Scientist: The site on this WGR domain-containing protein from the Asgard group sets aromatic and aliphatic side chains on strands beside a helical stretch of mixed charges. How can a nanobody satisfy both?

Target: MTPDVNKTGRYENQEKFKFWSGEIRGNFVTIRFGNIGTSGHCSSKEFPSQAAAENFLKKRKEEKIAEGFSLVEEEE

Starting nanobody: QVQLVESGGGSVQAGGSLRLSCAASGSISSFKALAWFRQAPGKGREGVAVIDGRTRYADAVKGRFTISQDNAKNTLYLQMNSLKPEDTAMYYCAASYNSVPLDVIYDEDAYGYWGQGTQVTVSS

Backbone model:
């Protein structure tokens, strides 16, 4: 049974002063990102399926953690 | 759905040159920003050159790399001269239909369309 991974939570990298978060709605992934303390920027990407979107977002999250981003706020 | 396909990668000696191409299956003139990114093993993708009405370059490649586009051929190019071992990476072309703000112009999350990458290896 696969957990529902619709939202990543908010990640931050204090050295770079950046934030990052992701959300899945259907087969779309929406990324919000930018400078800490701002509303940032938003981009959306469509995938062939929800499973493809989930895999993409999981990989992006892992890459952000490897870059030094840390979870600071769980999403509801 | 527009597809991007890179080519022109390979192995060269330090000081050498390579020209990368990125062929689009649709019109590249519809994109507001086109970019080249690179990724060395164990690192994130970093922007190296952007064309969005003007050309822009990361400091590490200024004076050595030139980005250009040919809208009639639906192709984006990266001319890489005076190559160094630290330029070794997988190179990706990227595109956005939306204008990309300067504070994130080199951020991979600002670009929604990507190629599969072409490897560039520079020997010392």
């Amino acid at each position: 049974m696969t957990p529902d991974v619709n939202k990543t939570g908010r990640y931050e990298n204090q050295e770079k002063f950046k934030f990052w978060s992701g959300e899945i709605r259907g087969n779309f992934v929406t990324i919000r990102f930018g400078n800490i303390g701002t509303s940032g920027h938003c981009s959306s990407k469509e995938f062939p399926s929800q499973a493809a979107a989930e895999n993409f977002l999981k990989k992006r999250k892992e890459e952000k953690i490897a870059e030094g981003f840390s979870l600071v706020e769980e999403e509801e | 759905q527009v597809q991007l396909v890179e080519s022109g990668g390979g192995s060269v000696q330090a000081g050498g040159s390579l020209r990368l191409s990125c062929a689009a299956s649709g019109s590249i003139s519809s994109f507001k920003a086109l970019a080249w990114f690179r990724q060395a093993p164990g690192k994130g993708r970093e922007g190296v050159a952007v064309i969005d009405g003007r050309t822009r370059y990361a400091d590490a490649v200024k004076g050595r790399f030139t980005i250009s586009q040919d809208n009639a051929k639906n192709t984006l190019y990266l001319q890489m001269n005076s190559l160094k071992p630290e330029d070794t990476a997988m190179y990706y072309c990227a595109a956005s239909y939306n204008s990309v703000p300067l504070d994130v112009i080199y951020d991979e999350d600002a670009y929604g369309y990507w190629g599969q990458g072409t490897q560039v290896t520079v020997s010392s």

Colleague: Mostly through its CDR3 loop, at the outset. The structures and outcomes here are computed predictions, plausible but not measured. Numbering is sequential along each chain, rather than by an antibody scheme.

Scientist: Every swap is in the nanobody. What about aspartate in place of Gly112, which grazes the target's Lys45?

Colleague: It ranks higher and becomes the running best. Asp112 also only grazes Lys45, but the binder's Asp103 now rests against the target's His41, so the benefit may be indirect.

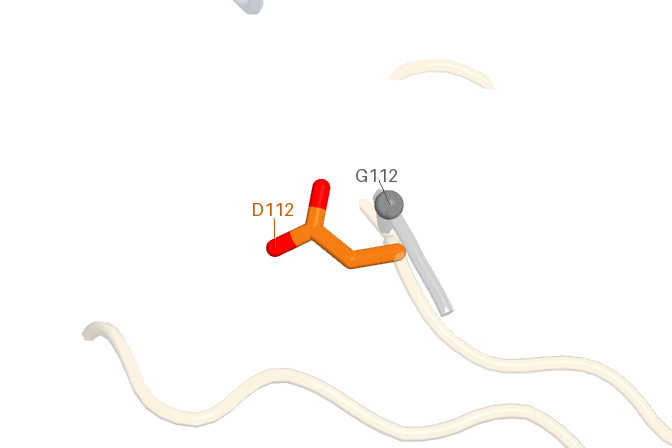
Aspartate in place of Gly112, with no target residue near enough to draw; close-ups show old side chains gray, new ones orange and target residues blue. These views use one predicted model apiece and draw its polar contacts as dashes; the text counts only contacts that most of the models share.

Scientist: And asparagine in place of Asp109? That aspartate hydrogen-bonds to the target's Trp20, lies against Ile31 and Phe33, has a backbone hydrogen bond with Ser43, and forms salt bridges with Arg60 and Lys64.

Colleague: This is predicted to weaken binding greatly. The neutral amide keeps everything but the salt bridges, which suggests the charge matters.

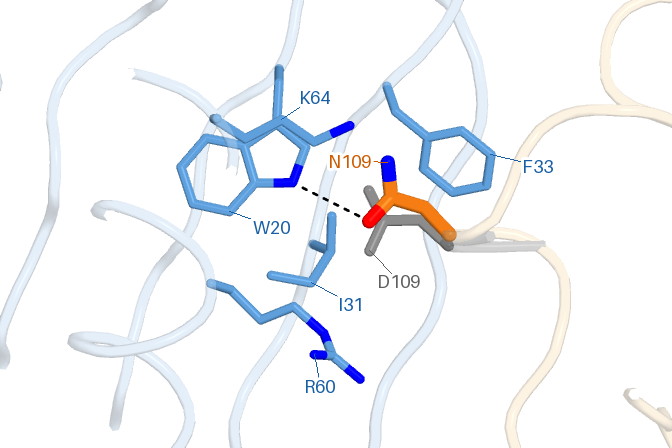
Asparagine in place of Asp109, with target Trp20, Ile31, Phe33, Arg60 and Lys64.

Scientist: Take valine in place of Pro101 with leucine in place of Glu108. The proline touches the target's His41; the glutamate leans on and pairs with its Arg60, near the like-charged Glu63 and Glu67.

Colleague: That variant ranks far lower. It cannot be placed reliably on the target, so no contacts tell us which swap is responsible.

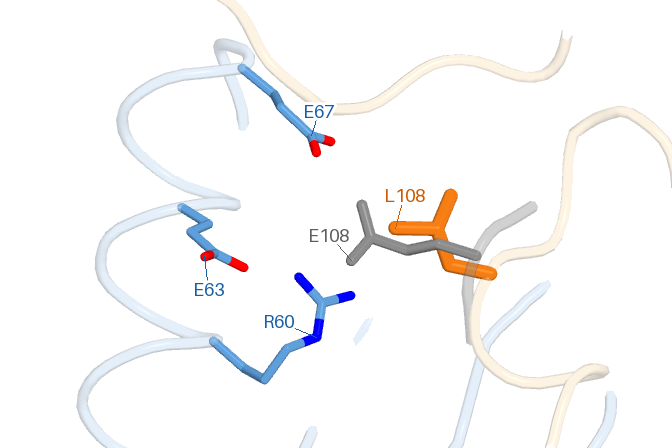
Leucine in place of Glu108, laid onto the earlier pose, with target Arg60, Glu63 and Glu67.

Scientist: What of tyrosine in place of Ala110, which sits against the target's Phe33, plus glutamate in place of Asp112, at the fringe of its Lys45?

Colleague: Together they are predicted to be very damaging. Both keep the same neighbors. Tyrosine may be too bulky, though this pair cannot establish that.

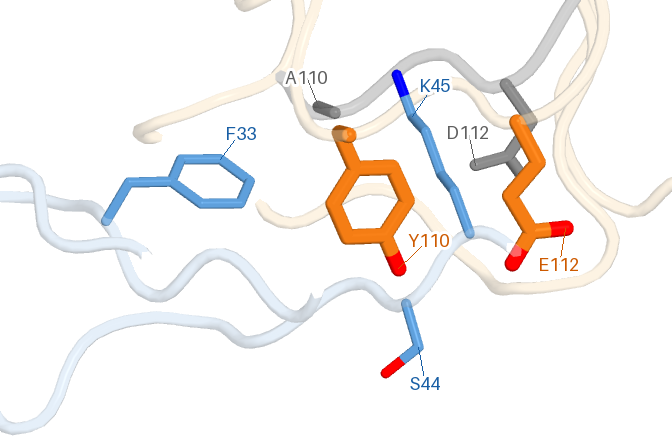
Tyrosine in place of Ala110 and glutamate in place of Asp112, with target Phe33, Ser44 and Lys45.

Scientist: Suppose we combine leucine in place of Glu108, the partner of target Arg60, with glutamate in place of Asp112, beside target Lys45.

Colleague: The pair is predicted to be tolerated, ranking about level, and the running best stays. Leu108 still touches Arg60, and Glu112 brushes Lys45. Losing the salt bridge may be offset by relieving repulsion from the target's glutamates. This also casts suspicion on Val101 and Tyr110 in the earlier pairs.

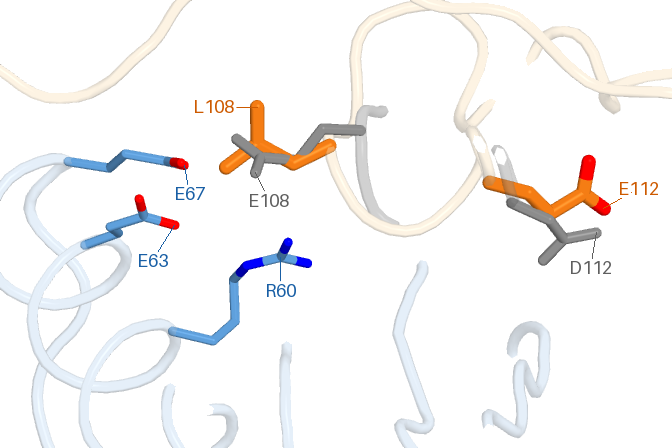
Leucine in place of Glu108 and glutamate in place of Asp112, with target Arg60, Glu63 and Glu67.

Scientist: How about glutamine in place of Pro101, against the target's His41?

Colleague: It ranks lower. Glutamine still meets His41, so perhaps the loop misses proline's backbone rigidity.

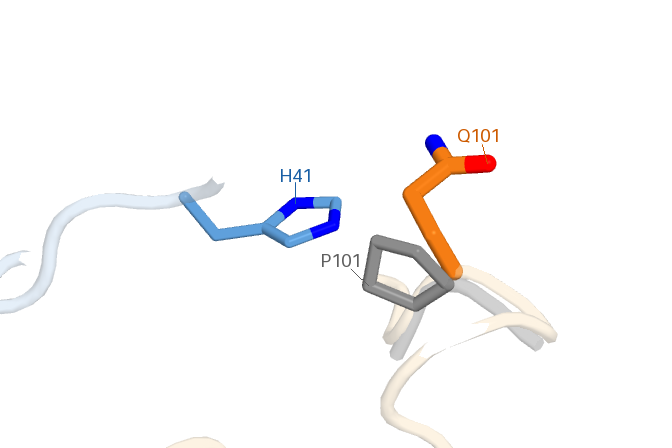
Glutamine in place of Pro101, with target His41.

Scientist: Consider lysine in place of Arg54, a CDR2 residue with no lasting target contact, and glutamate in place of Asp107, which touches the target's Phe33.

Colleague: They are predicted to strengthen binding, and both enter the running best. Lys54 makes no stable contact either. Glu107 stays on Phe33 and takes over the salt bridge to target Lys64 from the binder's Asp109. Its longer reach may help, but neither swap appears alone.

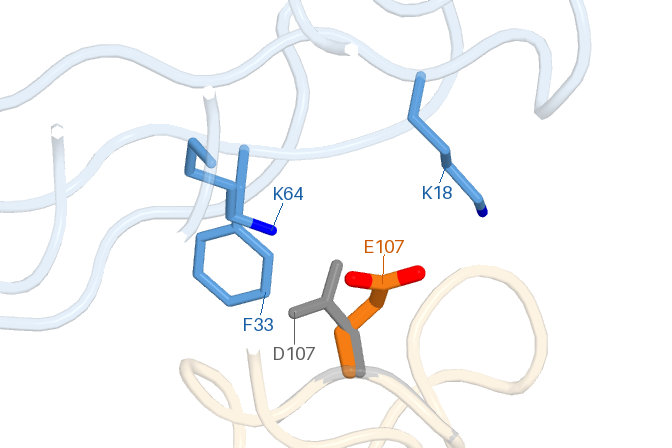
Glutamate in place of Asp107, with target Lys18, Phe33 and Lys64.

Scientist: And tyrosine in place of Arg56 with glycine in place of Asp112? Neither old residue now touches the target consistently.

Colleague: That is predicted to diminish binding sharply. The pose shifts: Tyr56 finds no steady partner, Gly112 makes a backbone hydrogen bond with target Lys45, and the binder's Asp109 regains Lys64. But its Asp103 loses a backbone bond with target Lys18 and its snug fit against His41, and its Gly44 loses a backbone bond with target Glu67. Either swap might unsettle the binder's positioning.

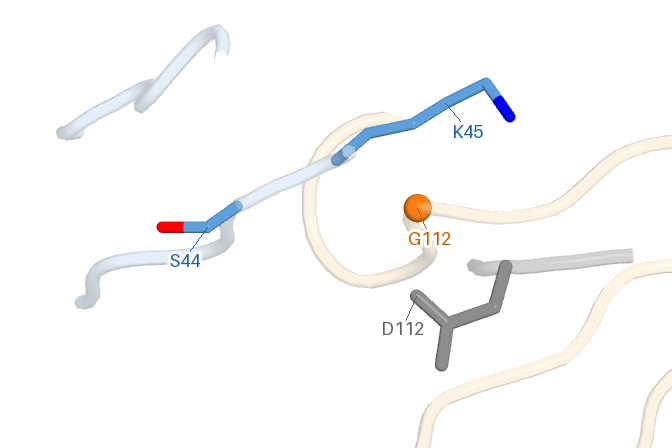
Glycine in place of Asp112, with target Ser44 and Lys45.

Scientist: What happens with serine in place of Tyr111, which only skims the target's Lys45?

Colleague: The variant ranks far lower, with no trustworthy placement. So faint a contact cannot explain that; the ring may support the loop itself.

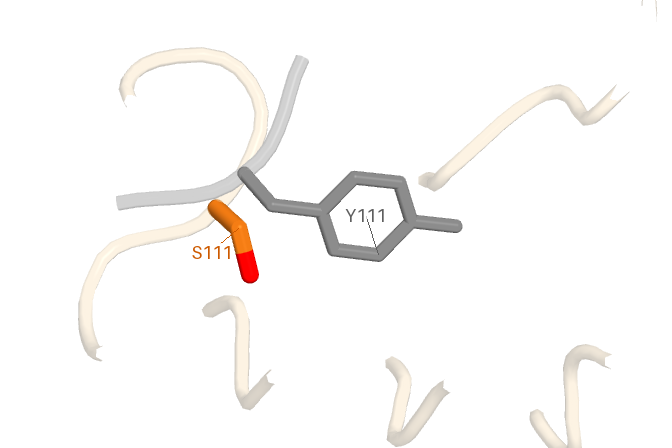
Serine in place of Tyr111, laid onto the earlier pose, with no target residue near enough to draw.

Scientist: What about proline in place of Ala110, on the target's Phe33?

Colleague: It is predicted to be severely damaging. Pro110 touches Phe33, but the binder's Glu107 leaves that ring and sits near the like-charged target Glu67, which loses its bond with binder Gly44. Proline may distort the backbone here.

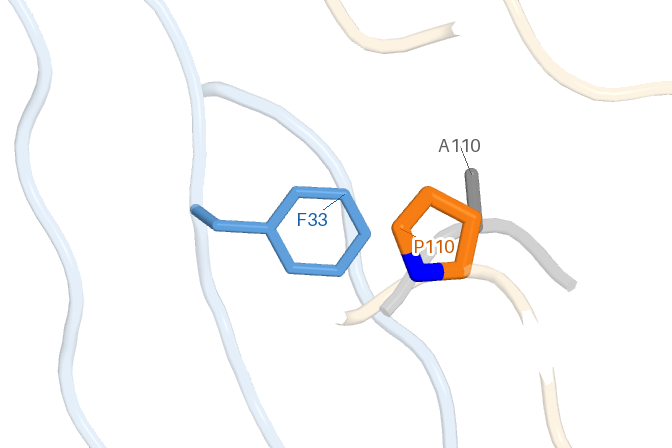
Proline in place of Ala110, with target Phe33.

Scientist: And valine in place of Ala110, facing the same ring?

Colleague: Valine ranks far lower. It keeps the Phe33 contact, while the bond from binder Gly44 to target Glu67 disappears. Branching may fit poorly in this version of the loop.

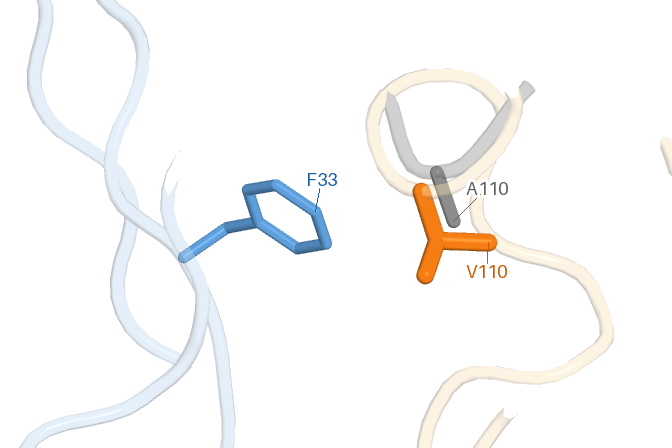
Valine in place of Ala110, with target Phe33.

Scientist: Then serine in place of Ala110, again at Phe33?

Colleague: Serine is predicted to be tolerated, leaving the running best unchanged. It touches Phe33, and its small size probably suits. The binder's Glu107 nears target Glu67, its Asp109 loses the bond with Ser43, and its Gly44 bond goes too, so that last loss alone cannot explain valine's result.

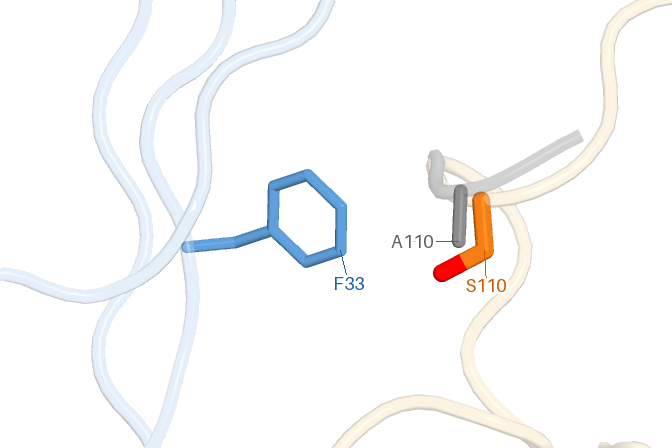
Serine in place of Ala110, with target Phe33.

Scientist: Take aspartate in place of Glu108 and leucine in place of Ala110. The glutamate pairs with target Arg60 near Glu63, and the alanine meets Phe33.

Colleague: These are predicted to weaken binding drastically. No dependable arrangement emerges, leaving the cause unresolved.

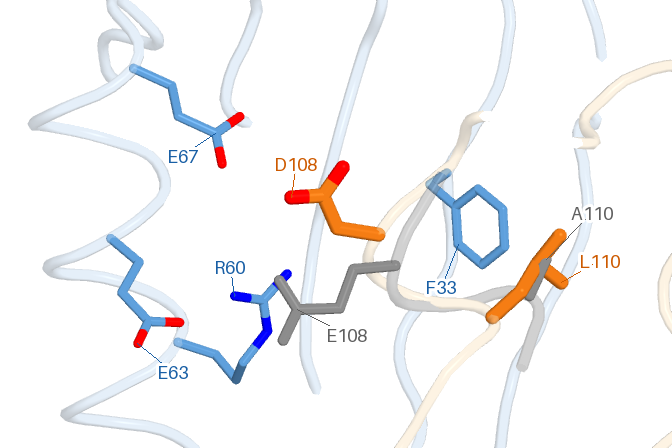
Aspartate in place of Glu108 and leucine in place of Ala110, with target Phe33, Arg60, Glu63 and Glu67.

Scientist: With those same starting contacts, what about proline in place of Glu108 and isoleucine in place of Ala110?

Colleague: This variant is predicted to boost binding and becomes the running best. Ile110 lies against Phe33, while Pro108 scarcely reaches Arg60. The binder's Glu107 now pairs with Arg60, and its framework Arg45 pairs with target Glu63 despite nearing Arg60's positive charge. The Gly44 bond is lost. Given valine's result, proline may reshape the loop to admit a branched side chain, but neither swap earns separate credit.

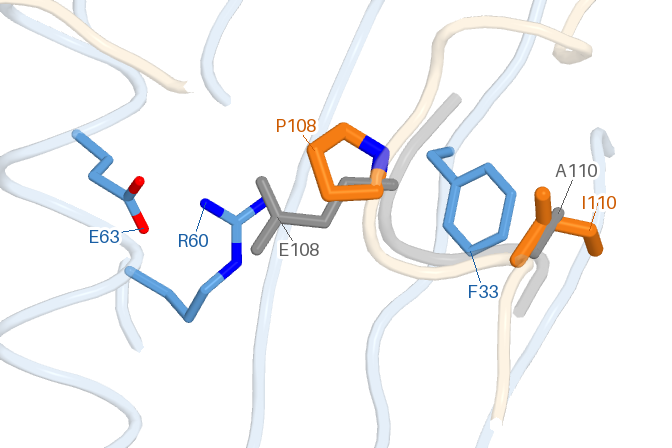
Proline in place of Glu108 and isoleucine in place of Ala110, with target Phe33, Arg60 and Glu63.

Scientist: How about glutamine in place of Asp103 and glutamate in place of Asp109? Asp103 bonds with the target's Lys18 and His41; Asp109 engages its Trp20, Ile31, Phe33, Ser43 and Arg60.

Colleague: The pair ranks far lower and yields no convincing pose. Longer side chains may disrupt closely spaced polar contacts, although either swap could be responsible.

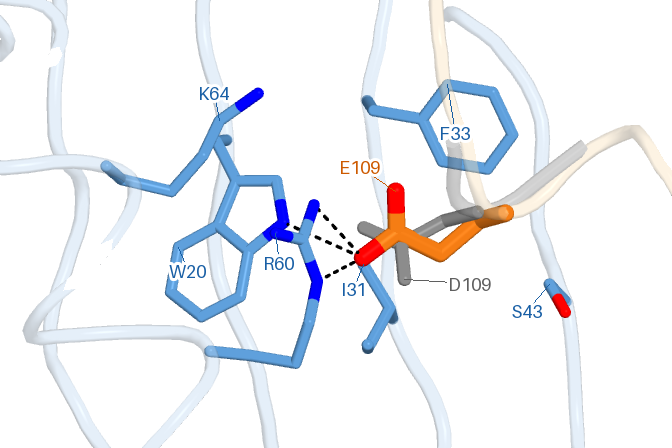
Glutamate in place of Asp109, with target Trp20, Ile31, Phe33, Ser43, Arg60 and Lys64.

Scientist: And tryptophan in place of Pro101, beside the target's His41?

Colleague: It ranks lower. Trp101 touches Phe33 and His41 and hydrogen-bonds to the latter, while the binder's Val104 reaches target Lys18. As with glutamine, lost rigidity may be the cost, even with these added contacts.

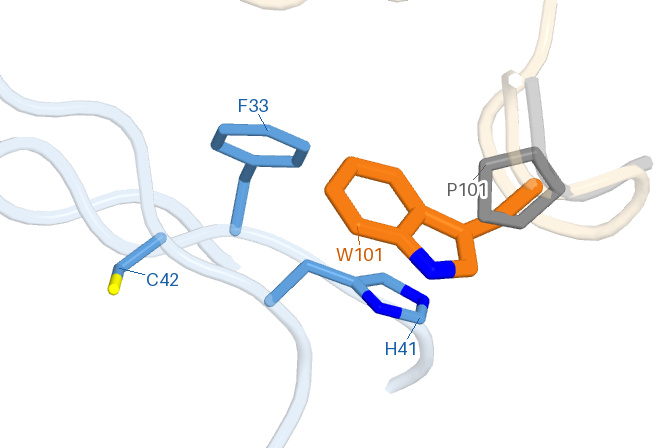
Tryptophan in place of Pro101, with target Phe33, His41 and Cys42.

Scientist: Which design is best overall?

Colleague: The one carrying Lys54, Glu107, Pro108, Ile110 and Asp112. It ranks far higher than the start, with a confidently predicted interface.

Final nanobody: QVQLVESGGGSVQAGGSLRLSCAASGSISSFKALAWFRQAPGKGREGVAVIDGKTRYADAVKGRFTISQDNAKNTLYLQMNSLKPEDTAMYYCAASYNSVPLDVIYEPDIYDYWGQGTQVTVSS

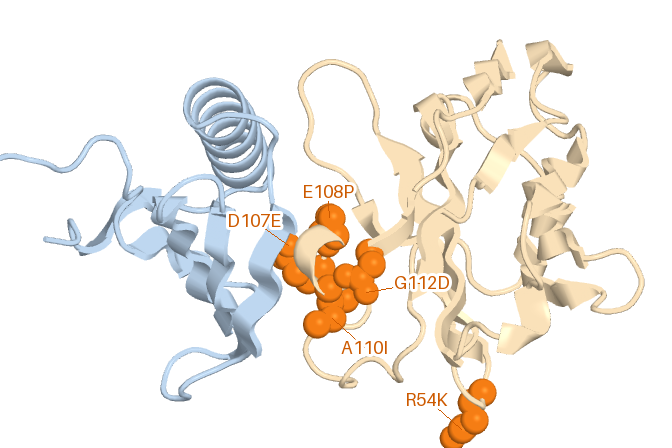
The final complex, target pale blue and binder pale orange, with side chains that differ from the start as orange spheres.

Scientist: So what does this target want?

Colleague: The predictions favor aspartate at binder position 109, bonding with target Trp20 and Arg60, and Glu107 pairing with Arg60 and Lys64. The binder's Val104 and Ile110 give target Phe33 nonpolar cover, while Pro101 and Asp103 meet His41. Framework Gln39 and Arg45 supply a hydrogen bond and a salt bridge to target Glu63.

Position 110 appears to need a small side chain, except for isoleucine accompanied by Pro108. The predictions also favor keeping Tyr111 and an acid at 112, despite little direct contact. They argue against neutralizing Asp109, lengthening Asp103 and Asp109 together, putting proline at 110, or giving up Pro101 for extra contacts.